The target is a bacterial protein containing an ABC-type transport auxiliary lipoprotein component domain. The site of interest includes a strand carrying target residues E106, M107 and K108, the loop that follows from Q109 through F116, a stretch around V150 to A155, and a loop bearing P65 and L66. The binder is a 76-residue minibinder that presents two helices to this surface.

Target sequence: MKNAHTISLIVRGCRLGHASPIFLILLFLQGCATNPSEMVPTDAVVIKTHPKTVAVGTVNGNWPPLVHSEDFKQALEDSLLRYRSFSRVVKANSGEDYRIEATLLEMKQPFAGFSFNIKSIIHWRLINARTGQVVWDQTISRHFSGQAFVAAHRAQLSNEGSIRENIKAALQEIGQLSL

Starting binder sequence: NEEIEDLEEEARGVAAMNEEVREEIEELAEQIAEAEAEGSPELPVLRESRSLNIRLYGANEAKYRRILRRLRRLRQ

Folding the sequences together gives this model.
Amino acid sequence: MKNAHTISLIVRGCRLGHASPIFLILLFLQGCATNPSEMVPTDAVVIKTHPKTVAVGTVNGNWPPLVHSEDFKQALEDSLLRYRSFSRVVKANSGEDYRIEATLLEMKQPFAGFSFNIKSIIHWRLINARTGQVVWDQTISRHFSGQAFVAAHRAQLSNEGSIRENIKAALQEIGQLSL
Amino acid sequence: NEEIEDLEEEARGVAAMNEEVREEIEELAEQIAEAEAEGSPELPVLRESRSLNIRLYGANEAKYRRILRRLRRLRQ
């Protein structure tokens, strides 16, 4: 029952507001897969820097076609750097003190009341890389609803946002640990 | 059981999302036809938007089928 001219009017209205062909070209280049920079939290509260090194290990799970595990790994590394969660972020198996492993359990649309409310469910482990001891183990669930005129972009924003919120929660919990 | 109920809810959510995506694909097809007739400079953006929505629809259909196969195994 949605009206095709409503979508067209919204697109034309936005064009009046920005009127830049460079912006339109950048929109085409993004596609609908995840962007690592959009999954880095900007509003996390992380108050401790562990005086230890960390690496992001293999990212596991059954990643949907439009949610790339490589983008998630990049976003997690960027987030650890941004918030200075550890003294350094290094390559896995390079003598790091700790290793983070993340397994995407599912990406789920459990709330049908608002279109494209997507929930990420991630199992997190922080491992002492020298001993193999798991020092933190949590399953974190977060949701997000993206806003966009095009359904594919709306889904992209929802996927990215639900992962961004999950990373935010993980960093905040890690920052509270005694390492 | 709780796992079956969770999968059934997820299947409904994926299907509801895809019904909305399908409607947008159809609406974009109409806008494309109008833009072709008028020679509108918006035509490339409209075509790309429809193509992206078709890709999303296909990804959701694959997810929906996986959920149904999982449900079949659990109900045996």
């Amino acid at each position: 029952m949605k009206n095709a001219h409503t979508i067209s009017l919204i697109v034309r209205g936005c064009r009046l507001g920005h009127a830049s062909p460079i912006f339109l070209i950048l929109l085409f280049l993004q596609g609908c897969a995840t962007n690592p920079s959009e999954m880095v939290p900007t509003d996390a509260v992380v108050i401790k820097t562990h005086p230890k090194t960390v690496a992001v290990g293999t990212v596991n799970g059954n990643w949907p076609p439009l949610v790339h595990s490589e983008d998630f790994k990049q976003a997690l590394e960027d987030s650890l750097l941004r918030y200075r969660s550890f003294s350094r972020v290094v390559k896995a198996n390079s003598g790091e003190d700790y290793r983070i492993e993340a397994t995407l359990l599912e990406m789920k649309q459990p709330f049908a009341g608002f279109s494209f409310n997507i929930k990420s469910i991630i199992h997190w482990r922080l491992i002492n890389a020298r001993t193999g001891q798991v020092v933190w183990d949590q399953t974190i669930s977060r949701h997000f609803s993206g806003q966009a005129f095009v359904a594919a972009h709306r889904a992209q924003l929802s996927n990215e946002g639900s992962i961004r919120e999950n990373i935010k929660a993980a960093l905040q919990e890690i920052g509270q640990l005694s390492l | 059981n709780e796992e079956i109920e969770d999968l059934e809810e997820e299947a409904r959510g994926v299907a509801a999302m895809n019904e909305e995506v399908r409607e947008e694909i159809e609406e974009l097809a109409e806008q494309i036809a109008e833009a072709e007739a008028e020679g509108s400079p918006e035509l490339p953006v409209l075509r790309e938007s429809r193509s992206l929505n078709i890709r999303l629809y296909g990804a959701n259909e694959a997810k929906y089928r996986r959920i149904l196969r999982r449900l079949r195994r659990l109900r045996q």

All structures and binding effects described here come from prediction, and none has been measured. Each variant carries one mutation and is compared with the parent sequence, meaning the best design up to that point.

## Methionine 17 to valine

What happens when the binder's first helix is changed from M to V at position 17? The variant is a far poorer predicted binder, and the parent sequence stays. Methionine rests against target residues Q109, F116 and A155, whereas with valine the complex cannot be modelled with confidence. Valine is short and branches next to the backbone, so it plausibly cannot span the same space, though no reliable structure is available to confirm this.

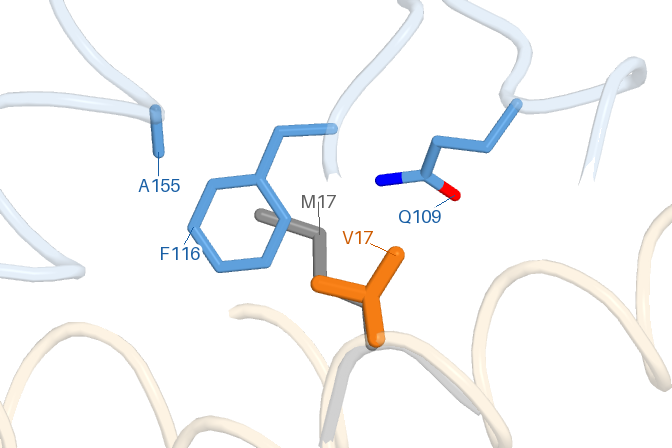
M to V at position 17, overlaid on the parent's pose near target Q109, F116 and A155, with the old side chain in gray, the new one in orange and target residues in blue. In every panel, a dashed line is a polar contact in that particular model; a bond that most other predictions lack is treated as absent in the text.

## Leucine 52 to alanine

How does the second helix respond to L to A at position 52? This mutation is expected to enhance affinity, and the variant becomes the parent sequence. Leucine lies against target G31 and C32, while alanine only grazes C32 and A152. The binder also shifts on the target, bringing its R12 against target F111. Removing bulk may let the helices settle more comfortably, with the benefit arising away from the mutated residue.

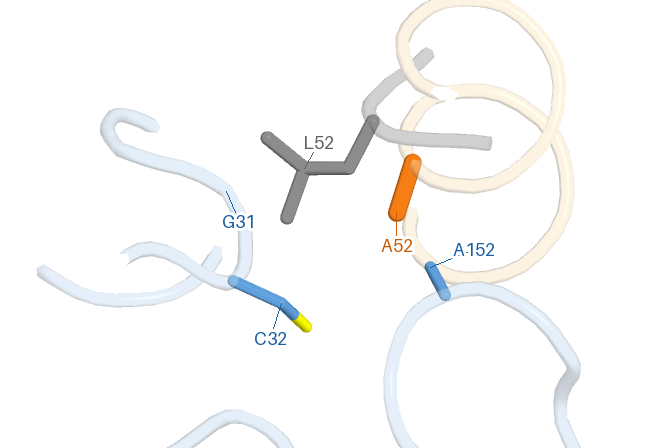
L to A at position 52, with target G31, C32 and A152.

## Glutamate 10 to asparagine

What follows from E to N at position 10, in the first helix? The calculation favors it, and it is carried forward alongside A52. Glutamate leans on target K108 but also places its negative charge near that of target E106. Asparagine keeps the K108 contact and forms hydrogen bonds with E106 and the backbone of Q109. Binder D6 and E9 gain salt bridges to K108, and binder L56 meets target A152. The likely lesson is that a neutral amide turns a repulsive neighbor into a hydrogen-bonding partner.

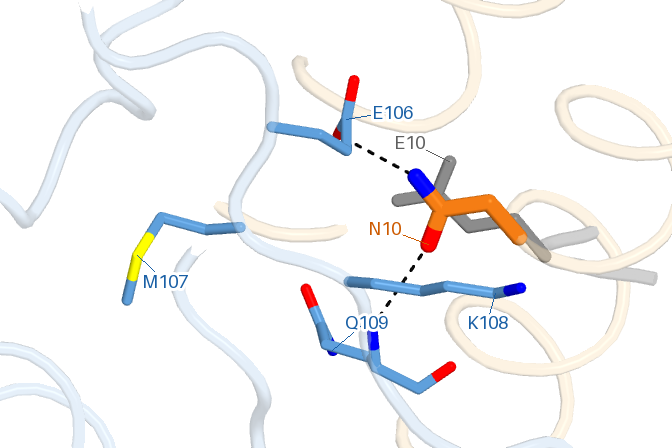
E to N at position 10, with target E106, M107, K108 and Q109.

## Valine 14 to isoleucine

Does V to I at position 14, a turn further along the helix, make a difference? Predicted binding is about the same, so valine stays. Both side chains rest on target Q109. Binder A16 and K63 pick up contacts with target F111 and P64, but binder E9 and R70 lose salt bridges to K108 and E106, and binder R66 loses a hydrogen bond to N62. These gains and losses may roughly cancel.

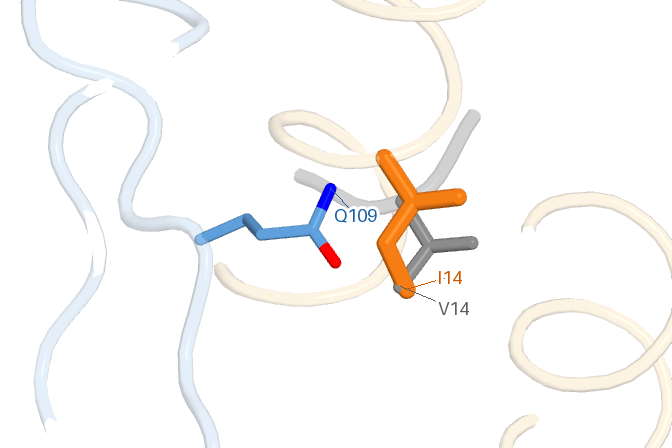
V to I at position 14, with target Q109.

## Proline 41 to serine

What about P to S at position 41, in the loop between the binder's helices? The mutation is predicted to be tolerated, with no clear gain, and is not kept. Neither residue makes a lasting contact with the target. Serine permits more backbone freedom than proline, but that appears to matter little to the modelled interface.

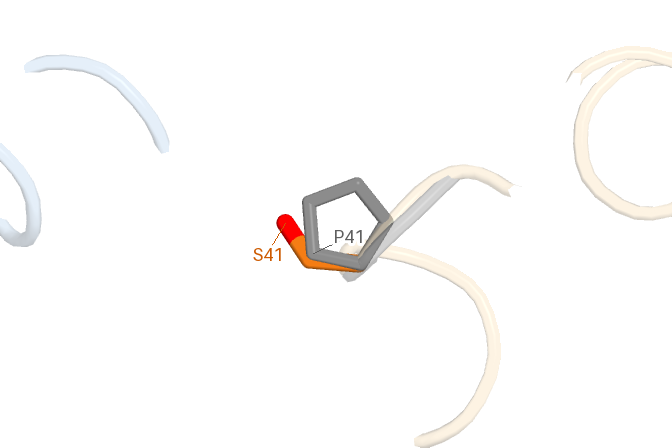
P to S at position 41, with the parent overlaid on the variant's pose and no target residue near enough to draw.

## Glutamate 20 to glutamine

How does the first helix fare with E to Q at position 20? The calculation has no real preference, and the parent sequence stands. Glutamate only brushes target F116 in this parent, while glutamine forms a hydrogen bond to the backbone of target G113. A new hydrogen bond need not be a net gain, since polar groups must give up bonds to water to make it.

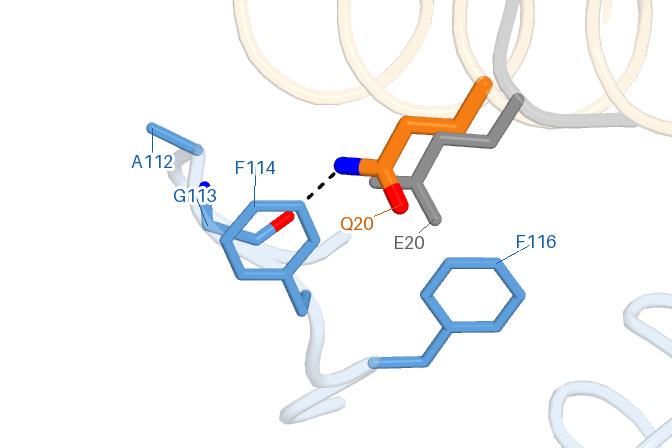
E to Q at position 20, with target A112, G113, F114 and F116.

## Glycine 13 to alanine

What comes of G to A at position 13, also in the first helix? Expected affinity hardly changes, and glycine is retained. Glycine lightly touches target Q109, P110 and F111, and alanine sits more firmly on Q109. Binder E9 gains packing and a backbone hydrogen bond with target A112, but the salt bridges from D6 and E9 to target K108 disappear, as does the hydrogen bond from N10 to E106. Alanine usually stabilizes a helix, yet here it seems to exchange one set of contacts for another.

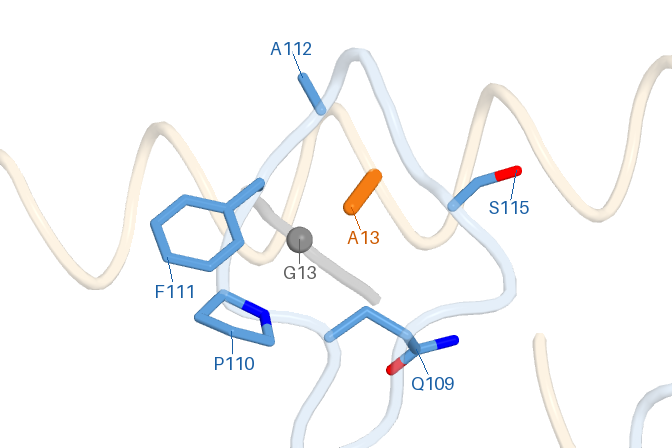
G to A at position 13, with target Q109, P110, F111, A112 and S115.

## Glutamate 48 to alanine

Is E to A at position 48, in the second helix, of any consequence? The variant is about as good a predicted binder as its parent, which remains in place. Glutamate makes only glancing contact with target F28, whereas alanine nestles against it. A methyl group suits an aromatic neighbor, but this contact is probably too modest to matter.

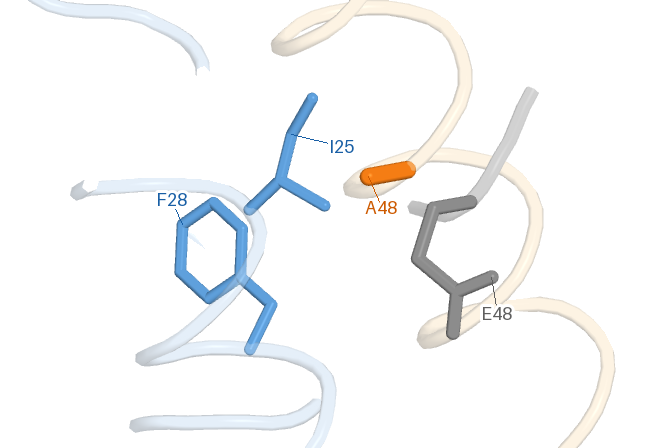
E to A at position 48, with target I25 and F28.

## Glutamate 42 to tyrosine

What does E to Y at position 42 do near the start of the second helix? It is neither favored nor disfavored by the calculation and is left behind. Neither glutamate nor tyrosine holds a consistent contact with the target in this comparison, so the aromatic ring apparently finds no surface on which to settle.

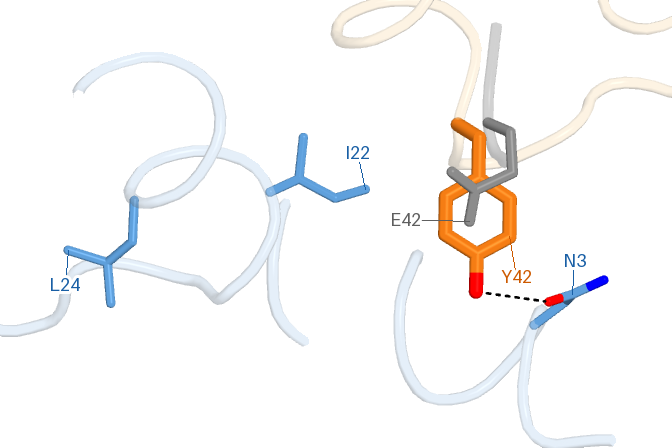
E to Y at position 42, with target N3, I22 and L24.

## Methionine 17 to tyrosine

How does M to Y at position 17 play out? It is expected to reduce affinity, and methionine stays. In this parent, methionine contacts target Q109 and F116. Tyrosine keeps F116, reaches A155 and forms a hydrogen bond to the backbone of A151, but it gives up Q109. The rigid ring may fit this space less well than a flexible chain, even with an added hydrogen bond.

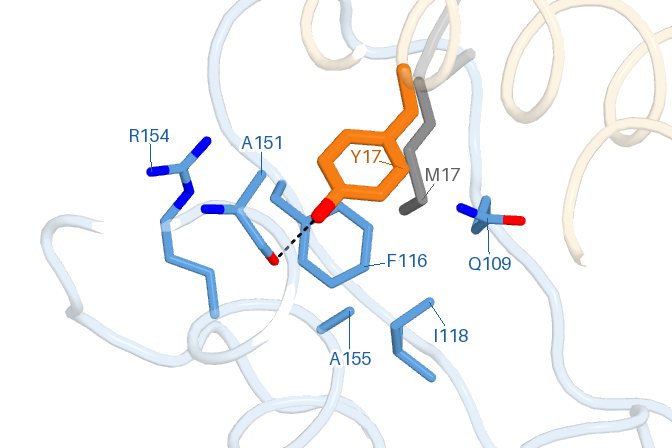
M to Y at position 17, with target Q109, F116, I118, A151, R154 and A155.

## Glutamate 9 to arginine

What is the effect of reversing a charge in the first helix, with E to R at position 9? The reversal is predicted to be tolerated but brings no advantage, so it is not adopted. Glutamate forms a salt bridge with target K108, while arginine merely skims Q109, P110 and F111. That salt bridge therefore seems dispensable, as those exposed to water often are.

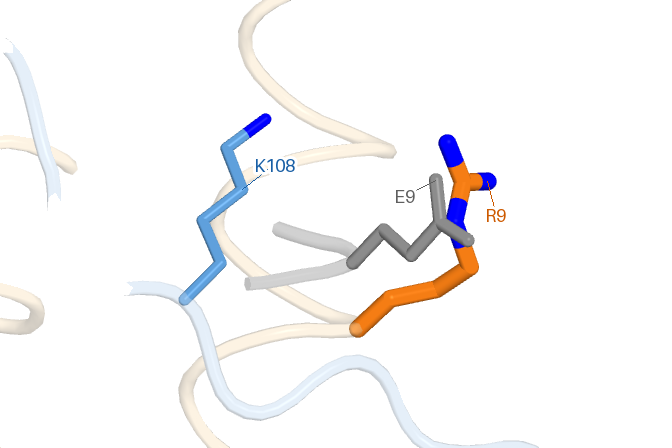
E to R at position 9, with target K108.

## Methionine 17 to leucine

Where does M to L at position 17 leave the design? The calculation disfavors it, and the parent sequence is unchanged. Leucine touches target Q109 and F116 just as methionine does, and binder A16 even gains a contact with F111. The contacts alone do not explain the decline. One possibility is that a branched side chain conforms to this surface less closely than an unbranched one.

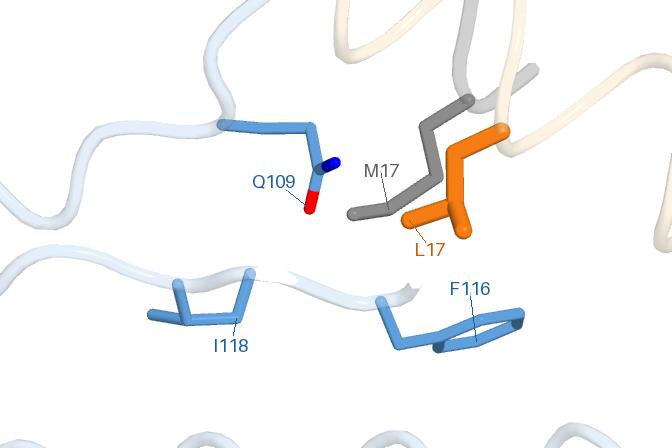
M to L at position 17, with target Q109, F116 and I118.

## Alanine 59 to leucine

What does the second helix make of A to L at position 59? This variant is a better predicted binder and becomes the parent sequence, keeping N10 and A52. Both residues lie against target P65 and L66, but leucine offers more nonpolar surface and probably covers that hydrophobic patch more fully. Elsewhere, binder E42 gains a contact with target I7. The predicted improvement comes despite the loss of the links from binder E9, L56 and R66 to target K108, A152 and N62, respectively.

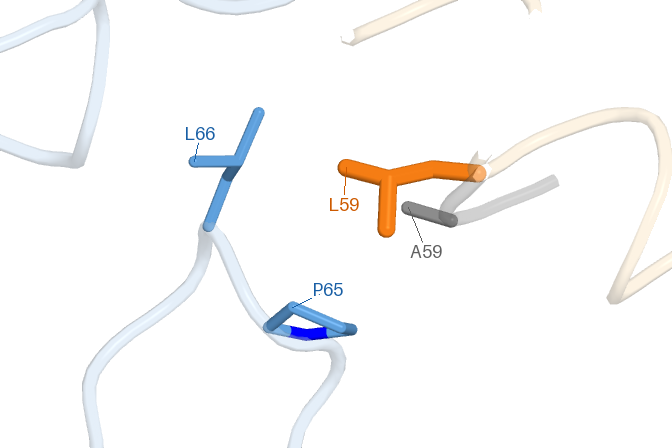
A to L at position 59, with target P65 and L66.

## Glutamate 48 to alanine with L59 present

How does E to A at position 48 behave in this new parent? Predicted affinity again stays about level, and glutamate remains. The neighbor is now target L29, which glutamate grazes and alanine meets more closely, while binder E42 loses its contact with target I7. Similar results in both backgrounds suggest that position 48 contributes little with either residue.

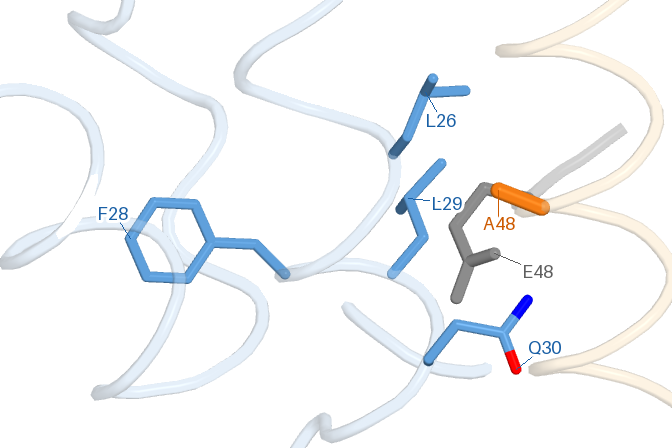
E to A at position 48 in the L59 background, with target L26, F28, L29 and Q30.

## Methionine 17 to isoleucine

What results from M to I at position 17? The mutation is predicted to be damaging and is not kept. Methionine now reaches target Q109, S115, F116 and I118. Isoleucine retains the others but misses I118, and the contact between binder E42 and target I7 is also lost. Taken with valine, tyrosine and leucine, this suggests that the position rewards methionine's combination of reach, slimness and flexibility.

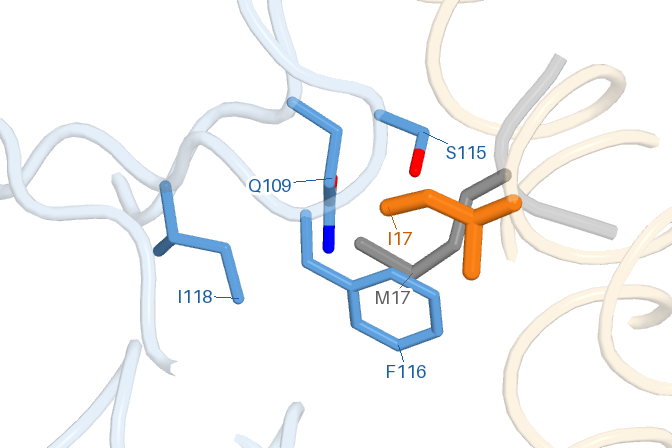
M to I at position 17, with target Q109, S115, F116 and I118.

## What this target wants from a binder

The best design combines L to A at position 52, E to N at position 10 and A to L at position 59. It is a far better predicted binder than the starting design, and its interface is modelled with confidence.

Final binder sequence: NEEIEDLEENARGVAAMNEEVREEIEELAEQIAEAEAEGSPELPVLRESRSANIRLYGLNEAKYRRILRRLRRLRQ

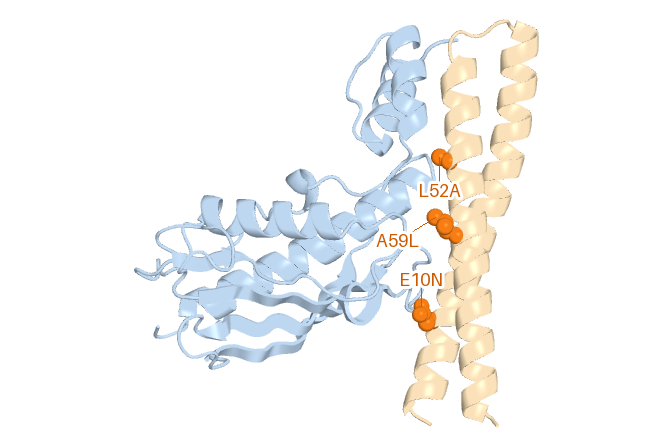
The whole final complex, with the target in pale blue, the binder in pale orange and side chains that differ from the start as orange spheres.

On the binder's first helix, the predictions favor a long, flexible, unbranched side chain at position 17, where methionine meets target Q109, S115, F116 and I118. At position 10 they favor a neutral amide that can hydrogen bond to target E106 and the Q109 backbone. On the second helix, they favor a small residue at position 52 and a larger hydrophobic one at position 59, against target P65 and L66.

Other residues support the final model, although most were never varied. Binder D6 forms a salt bridge with target K108 while still lying near the like charge of E106, and binder E20 and E24 pair with target R154. Binder V14 rests on target Q109, V45 on I10 and L24, S49 on V150, and L56 on A151 and A155. Binder N53 and K63 form hydrogen bonds to the backbone of target A152 and M107, respectively.

The substitutions tried at binder positions 9, 13, 14, 20, 41, 42 and 48 make little predicted difference, even when they add a contact. What the predictions disfavor is a branched or aromatic replacement for M17, valine above all, along with glutamate at position 10, the bulk of leucine at position 52, and a side chain as small as alanine at position 59.